# A nanobody against the β-sheet of a WGR domain

How does a binder grip a sheet on which greasy side chains lie among charged ones? Covering hydrocarbon is favorable, but a charge stripped of water needs a new partner. This is the problem posed by the target, a WGR domain-containing protein from Candidatus Accumulibacter.

Target sequence: MRVRWETSTRYYEVRLMRDLLQDWVLVVSRGGKTSRLGALRTLFVSSEEEGMKMIEALEKVRTRRGYVRVPV

Starting nanobody: QVKLEESGGGLVQAGGSLRLSCAASGRTRSIVSMGWFRQTPGKERELVAAIYLNIPRTHYADSVKGRFTISRDNAKSTVYLQMNSLKPEDTAVYYCAAEVFSSSDNYWGPGTQVTVSS

Backbone model:
């Protein structure tokens, strides 16, 4: 599952996935749209359901900060 | 977008050592994790070892714990597999794999043969 939010200059994208170890991870990719200095972060989650709840929380924060959800 | 090239395979006697290298090129900043898989004829590929590139987390298959060590050099976008105390059962084609944020499929190298003679 992938979700992406943007402003005019910045992006915030998350992917809920199983890693090479078959663990559930939420990977966050964020930065400026024209910058090569974007960051990846990996968050371990106990289940797909917990990952989905974290995505819902992220969407609320992103929306409050002026991001809009875009197609991935 | 990511290309993987393995090196370091070959023939070695049981008890010997080899060091495999996997160099990544292209959009390497999108790599989440890298790992080594191995395959013998007629069997499925199996995970040998894996490493995350942005956190200090590694994993090893039980069959190689204590003998193999995975490490990374982020400046060179390269991952290493140090294989010590090699056994004939370690004979396989070793594949480098990368898990990339932007793709649902993993990236794979062409593989390198490791042959351990008794």
């Amino acid at each position: 599952m992938r979700v992406r939010w943007e402003t005019s200059t910045r992006y915030y994208e998350v992917r809920l996935m199983r890693d090479l170890l078959q663990d559930w991870v939420l990977v966050v990719s964020r930065g400026g749209k024209t910058s090569r200095l974007g960051a990846l972060r990996t968050l371990f989650v106990s289940s797909e359901e917990e990952g989905m709840k974290m995505i819902e929380a992220l969407e609320k924060v992103r929306t409050r900060r002026g991001y809009v959800r875009v197609p991935v | 977008q990511v290309k993987l090239e393995e090196s370091g395979g070959g023939l070695v006697q049981a008890g010997g050592s080899l060091r495999l290298s996997c160099a990544a090129s292209g959009r390497t900043r999108s790599i989440v994790s890298m790992g080594w898989f191995r395959q013998t004829p007629g069997k499925e590929r199996e995970l040998v070892a894996a490493i995350y590139l942005n956190i200090p987390r590694t994993h090893y298959a039980d069959s190689v714990k204590g003998r193999f060590t995975i490490s990374r050099d982020n400046a060179k976008s390269t991952v290493y597999l140090q294989m010590n105390s090699l056994k004939p059962e370690d004979t396989a084609v070793y594949y480098c794999a990368a898990e990339v944020f932007s793709s649902s499929d993993n990236y794979w190298g062409p593989g390198t043969q490791v042959t351990v003679s008794s």

All structures and binding outcomes here come from computation, and none has been measured. Residues are numbered sequentially along each chain, without an antibody numbering scheme. Each mutant is built on and compared with the current lead, the best design so far.

At the start, the binder's CDR3 loop makes backbone hydrogen bonds to target R15 and lays F101 across the sheet. In CDR2, Y52 hydrogen-bonds to target D19, and R57 forms a salt bridge with target D23.

## The leucine loop and the adjoining sheet

S33I, in CDR1, is a predicted gain for binding. Serine only grazes target L20, whereas isoleucine rests against both L20 and L21, and binder Y52 now reaches L21 too. Covering these loop leucines with hydrocarbon probably accounts for the gain. This mutant becomes the current lead.

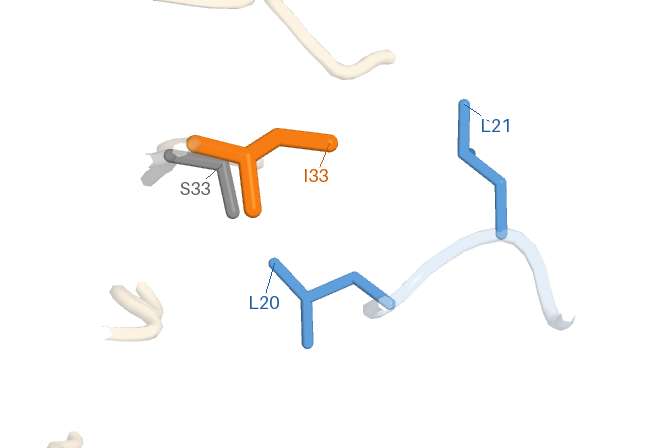
S33I beside target L20 and L21, with the old side chain gray, the new one orange and target residues blue. The close-ups each come from a single predicted structure, whose polar contacts are dashed; a bond that most other predictions lack is treated as absent in the text.

If I55F were made in CDR2, binding would probably be compromised, according to the prediction. Isoleucine lies against target T42 and F44, but phenylalanine keeps only F44. A flat ring seems to fit this spot less well than a compact, branched chain.

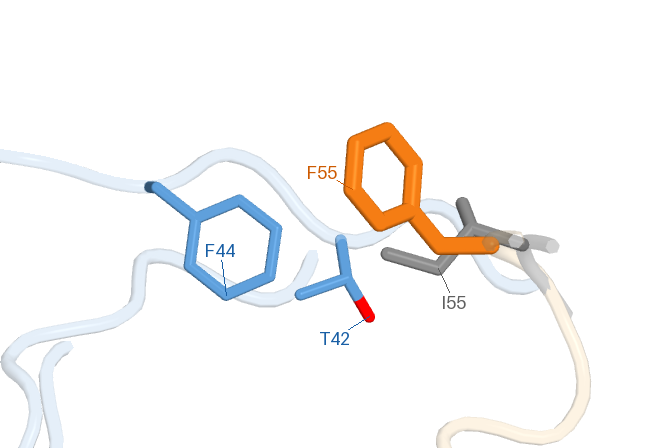
I55F with target T42 and F44.

The S30M mutant is modelled to engage the target about as strongly as the current lead. This CDR1 serine skims target L40, and the longer methionine merely skims S29 and L40, apparently burying little. Serine stays.

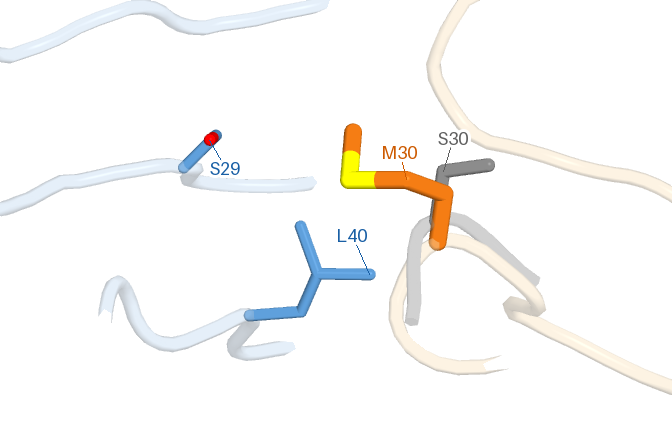
S30M near target S29 and L40.

With V32I and N106L together, predicted affinity improves. In CDR1, I32 keeps valine's contact with target V27 and extends to M17. In CDR3, L106 settles against target L20, which asparagine hardly reaches, while framework F37 loses that contact. Both substitutions add nonpolar contact, so either may be responsible, and both are carried forward.

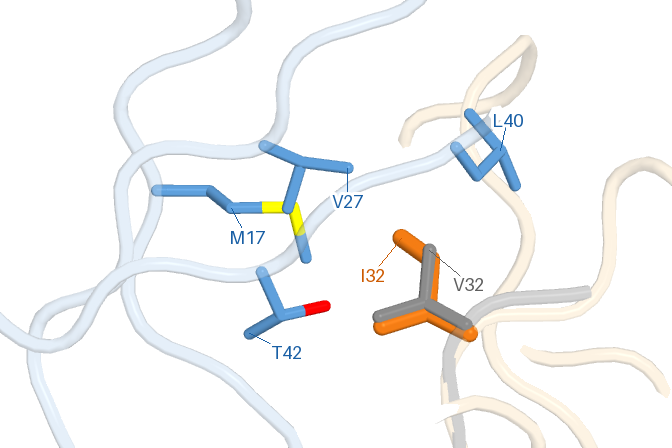
V32I among target M17, V27, L40 and T42.

## Around target D19 and L20

Y52K is a large predicted loss for binding. Tyrosine hydrogen-bonds to target D19 while lying against L21, T42 and F44. Lysine could in principle pair with the aspartate, but it lacks the broad ring. The mutant cannot be placed reliably on the target, so its contacts are unknown.

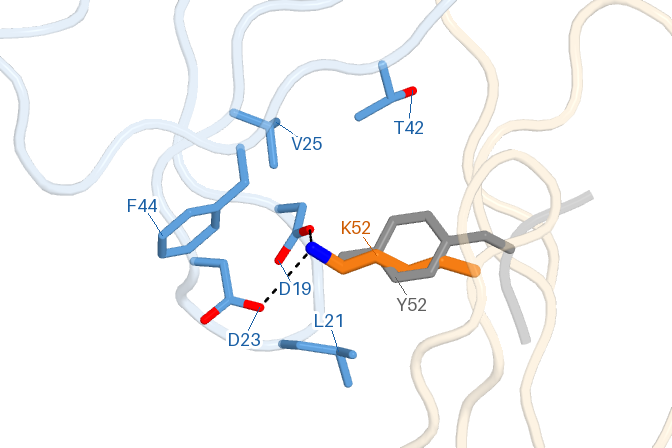
Y52K with target D19, L21, D23, T42 and F44.

If I33K and S102E were made, binding would be expected to suffer severely. Binder I33 covers target L20 and L21, while S102 in CDR3 only brushes target R2 and R15. No dependable model of the new complex emerges. A charge against the leucines is a plausible cause, though the glutamate may contribute.

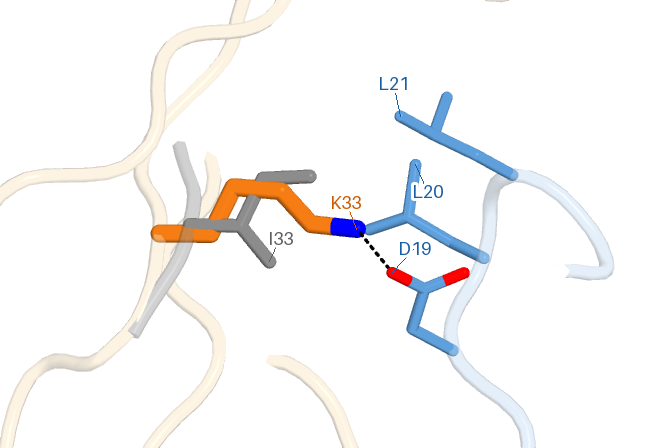
I33K beside target D19, L20 and L21.

The mutant carrying I33H and R57N is computed to bind far less strongly than the current lead. Histidine contacts target D19 and L20 but gives up L21, as does binder A50. Asparagine stays against target F44 but cannot reproduce arginine's salt bridge to D23. Either the poorer leucine cover or the missing ion pair could explain the fall.

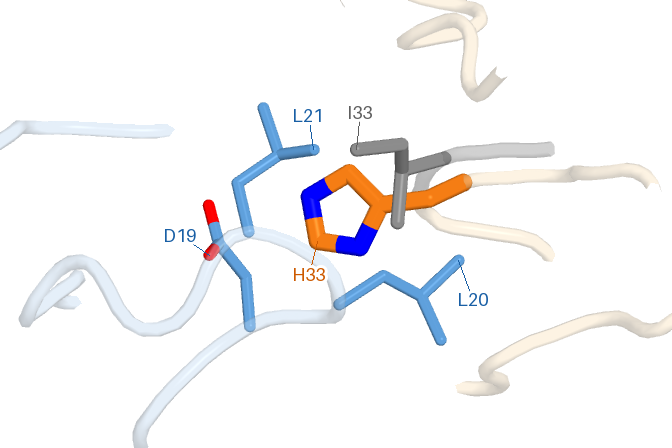
I33H beside target D19, L20 and L21.

With L106Y, predicted affinity diminishes. Tyrosine lies against target L20 just as leucine does, and binder F37 regains its contact there. The contacts do not explain the loss, although an aliphatic chain may simply fit better.

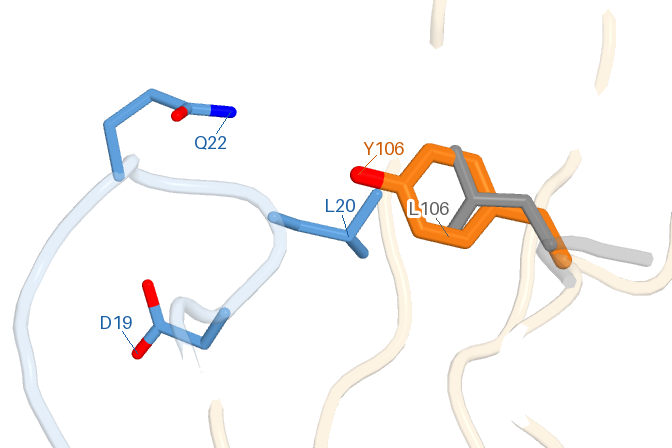
L106Y near target D19, L20 and Q22.

## The strands bearing target T42 and R15

Combining N54M and I55Y in CDR2 is a large predicted loss. Asparagine hydrogen-bonds to target T42 and the backbone of L40, whereas methionine finds no lasting partner. Y55 keeps contact with target T42 and bonds to its backbone but leaves F44, and framework L47 picks up target L20. Like phenylalanine, tyrosine fails to span T42 and F44, though its share of the loss is unknown.

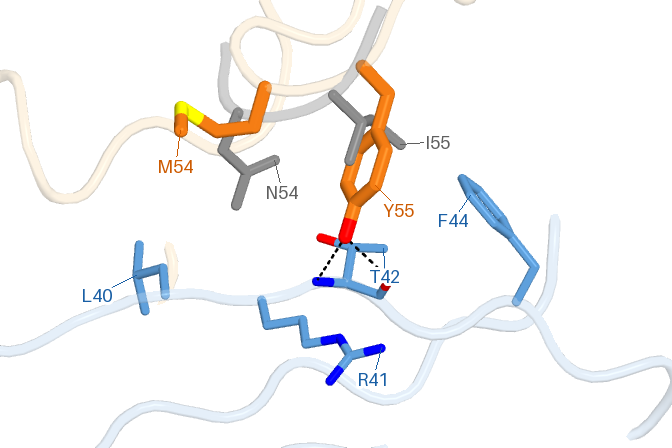
N54M and I55Y with target L40, R41, T42 and F44.

Making I31M and S103W would be expected to weaken binding. Binder position 31 grazes target L40 before and after, and position 103 keeps its backbone hydrogen bond to target R15. The added bulk wins no new contact, but the cause of the loss is not evident.

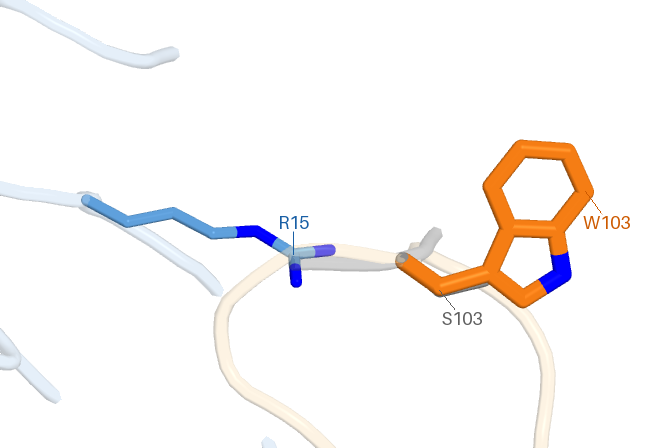
S103W beside target R15.

## Where CDR2 and CDR3 meet target D19

The mutant with Y52I and S102R is predicted to engage the target far more weakly than the current lead. Its bound position is too uncertain to read. Isoleucine cannot supply tyrosine's hydrogen bond to target D19, and arginine could be repelled by target R2 and R15, so both are suspects.

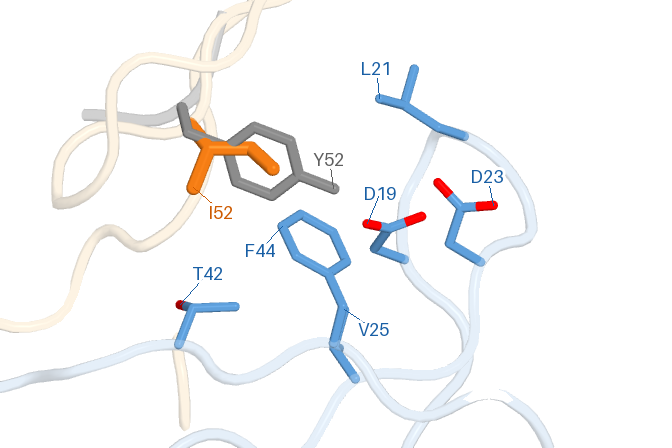
Y52I with target D19, L21, D23, T42 and F44.

With E99L, computed affinity falls sharply. This CDR3 glutamate lies along target M17, D19 and L20 and hydrogen-bonds to the L20 backbone. Leucine keeps M17 and D19 but loses L20, while binder A50 and Y52 come away from target L21. Even beside hydrophobic residues, a polar anchor appears to hold the surrounding interface in place.

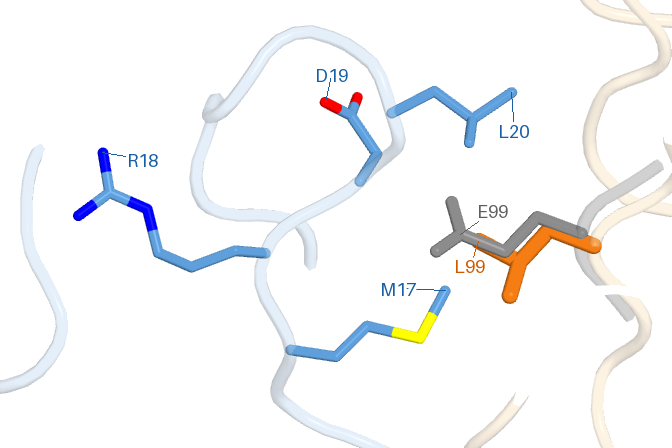
E99L along target M17, R18, D19 and L20.

Y52W is a large loss for predicted binding. Tryptophan touches target D19 and L21, but the hydrogen bond and the contacts with T42 and F44 disappear. Binder I33 and A50 also lose target L21, suggesting that the larger ring displaces its neighbors.

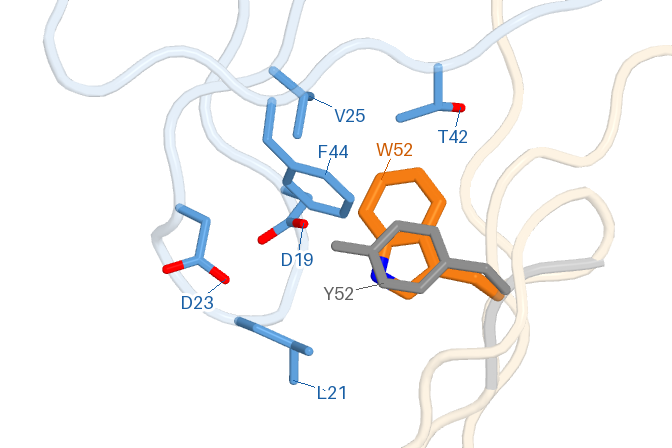
Y52W amid target D19, L21, T42 and F44.

If Y52R and S102A were made, modelled binding would weaken. Arginine forms salt bridges with target D19 and D23 and keeps L21 and F44, though not T42. Alanine, like serine, only skims target R2 and R15. Elsewhere, binder I33 gains contact with target D19, but binder E99 sits close to that like charge, and binder N54 and V100 lose hydrogen bonds to target L40 and R15, respectively. These costs may outweigh the new ion pairs.

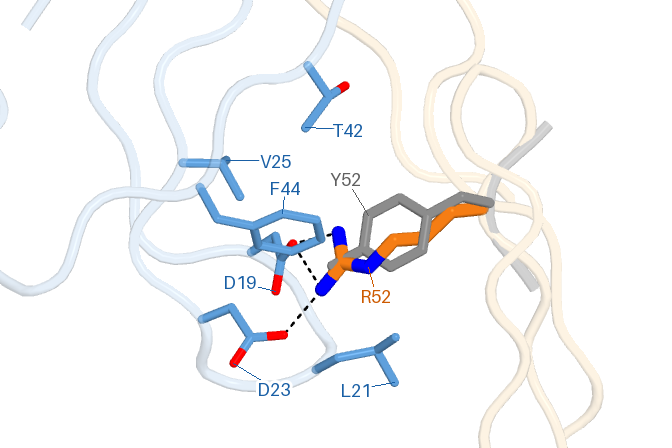
Y52R with target D19, L21, D23 and F44.

## The flanks at target R15 and L40

The mutant bearing S102Y and S104D is predicted to bind more strongly than the current lead. Y102 remains in glancing contact with target R2 and R15, while D104 turns serine's faint touch on R15 into a salt bridge. That pairing is the likelier explanation, but neither substitution is tested alone. Both enter the lead.

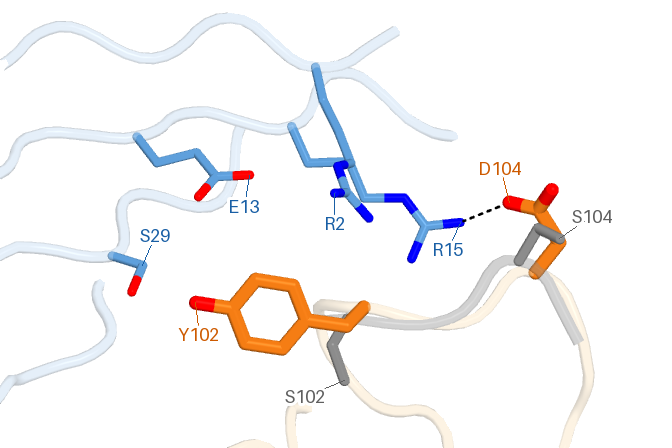
S102Y and S104D near target R2, E13, R15 and S29.

With N54S, predicted affinity is about unchanged. Serine gives up the hydrogen bonds to target T42 and the L40 backbone and only brushes L40, R41 and T42. Those bonds therefore seem to add little, perhaps because water replaces them readily. The lead keeps asparagine.

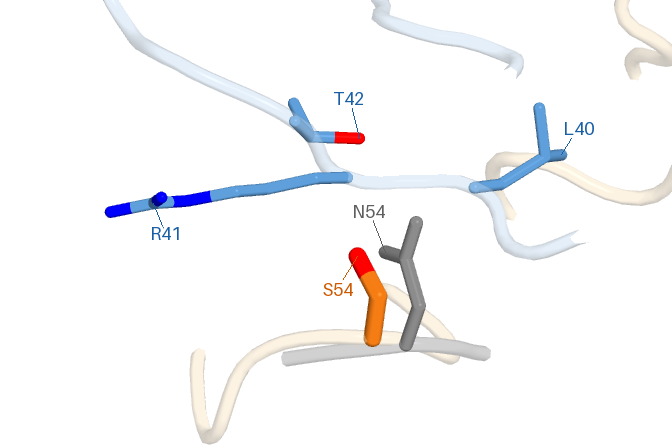
N54S beside target L40, R41 and T42.

S30Y is a computed gain for binding. Tyrosine lightly touches target Y11 and S29 as well as L40, and binder R29 now lies against target R36. The ring may help seat CDR1 in a way methionine does not, though such faint contacts explain little. The substitution is carried forward.

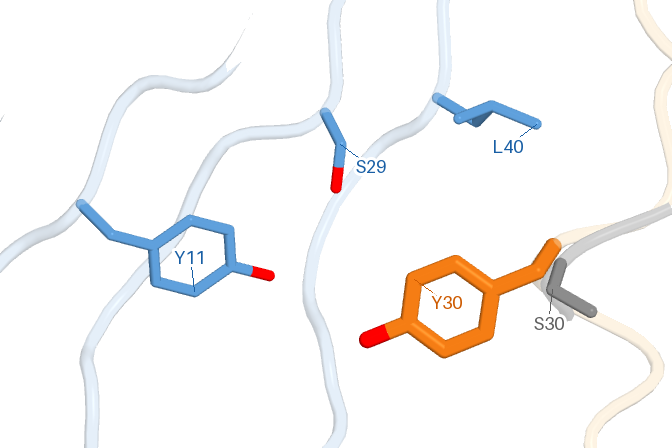
S30Y near target Y11, S29 and L40.

## Hydrogen bonds to target D19 and R15

If Y52V were made, binding would be expected to decline. Valine only grazes target L21 and loses D19, T42 and F44, while binder F37 replaces L47 against target L20. Valine has no hydroxyl and is probably too short to span this patch.

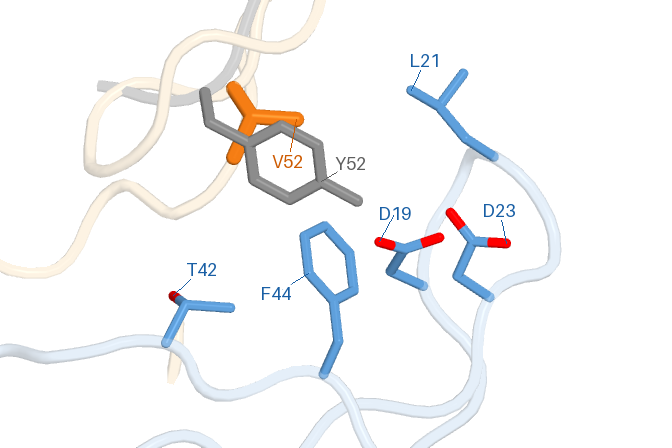
Y52V with target D19, L21, D23, T42 and F44.

The S103A mutant is modelled to bind about as strongly as the current lead. The hydrogen bond to target R15 survives, as it uses the binder's backbone. Binder R29 loses its hold on target R36 without evident cost. Serine is retained.

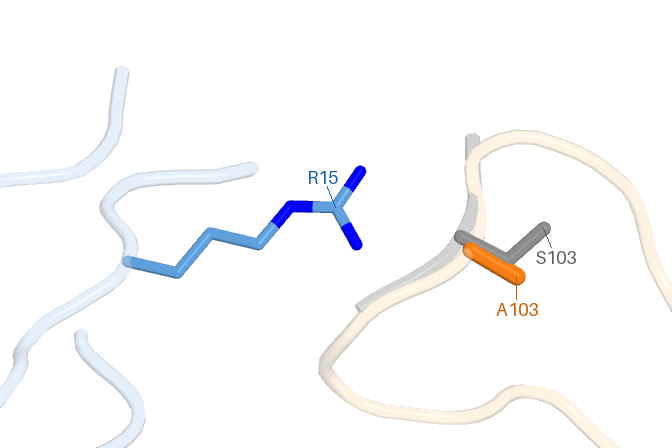
S103A beside target R15.

## The interface as a whole

The best design carries S30Y, V32I, S33I, S102Y, S104D and N106L. It is predicted to bind far better than the starting nanobody, and its interface is modelled with confidence.

Final sequence: QVKLEESGGGLVQAGGSLRLSCAASGRTRYIIIMGWFRQTPGKERELVAAIYLNIPRTHYADSVKGRFTISRDNAKSTVYLQMNSLKPEDTAVYYCAAEVFYSDDLYWGPGTQVTVSS

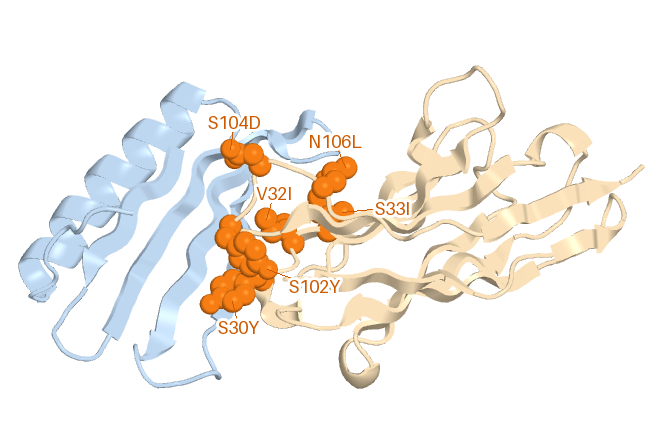
The final complex, with the target pale blue, the binder pale orange and side chains that differ from the start as orange spheres.

The predictions favor aliphatic cover for the target's hydrophobic residues: binder I33 and L106 at the leucine loop, I32 on target M17 and V27, and I55 on target F44. Binder F101 spans the sheet in both the starting and final designs, although no mutant tests it.

They also favor well-placed polar groups. Binder Y52 joins a hydrogen bond to target D19 with broad ring contact, and every mutant replacing it fares worse. Binder E99 anchors the backbone of target L20. Salt bridges from binder R57 to target D23 and from binder D104 to target R15 look useful, though the evidence comes from paired substitutions. At the periphery, tyrosine is favored at binder position 30, while 54 tolerates serine and 103 alanine.

The predictions argue against replacing the aliphatic chains at binder positions 55 and 106 with aromatic rings, against trading E99 for hydrocarbon, and probably against charged or polar residues at 33. On this surface, a new contact seems to pay best when it leaves the interactions of binder Y52 and E99 intact.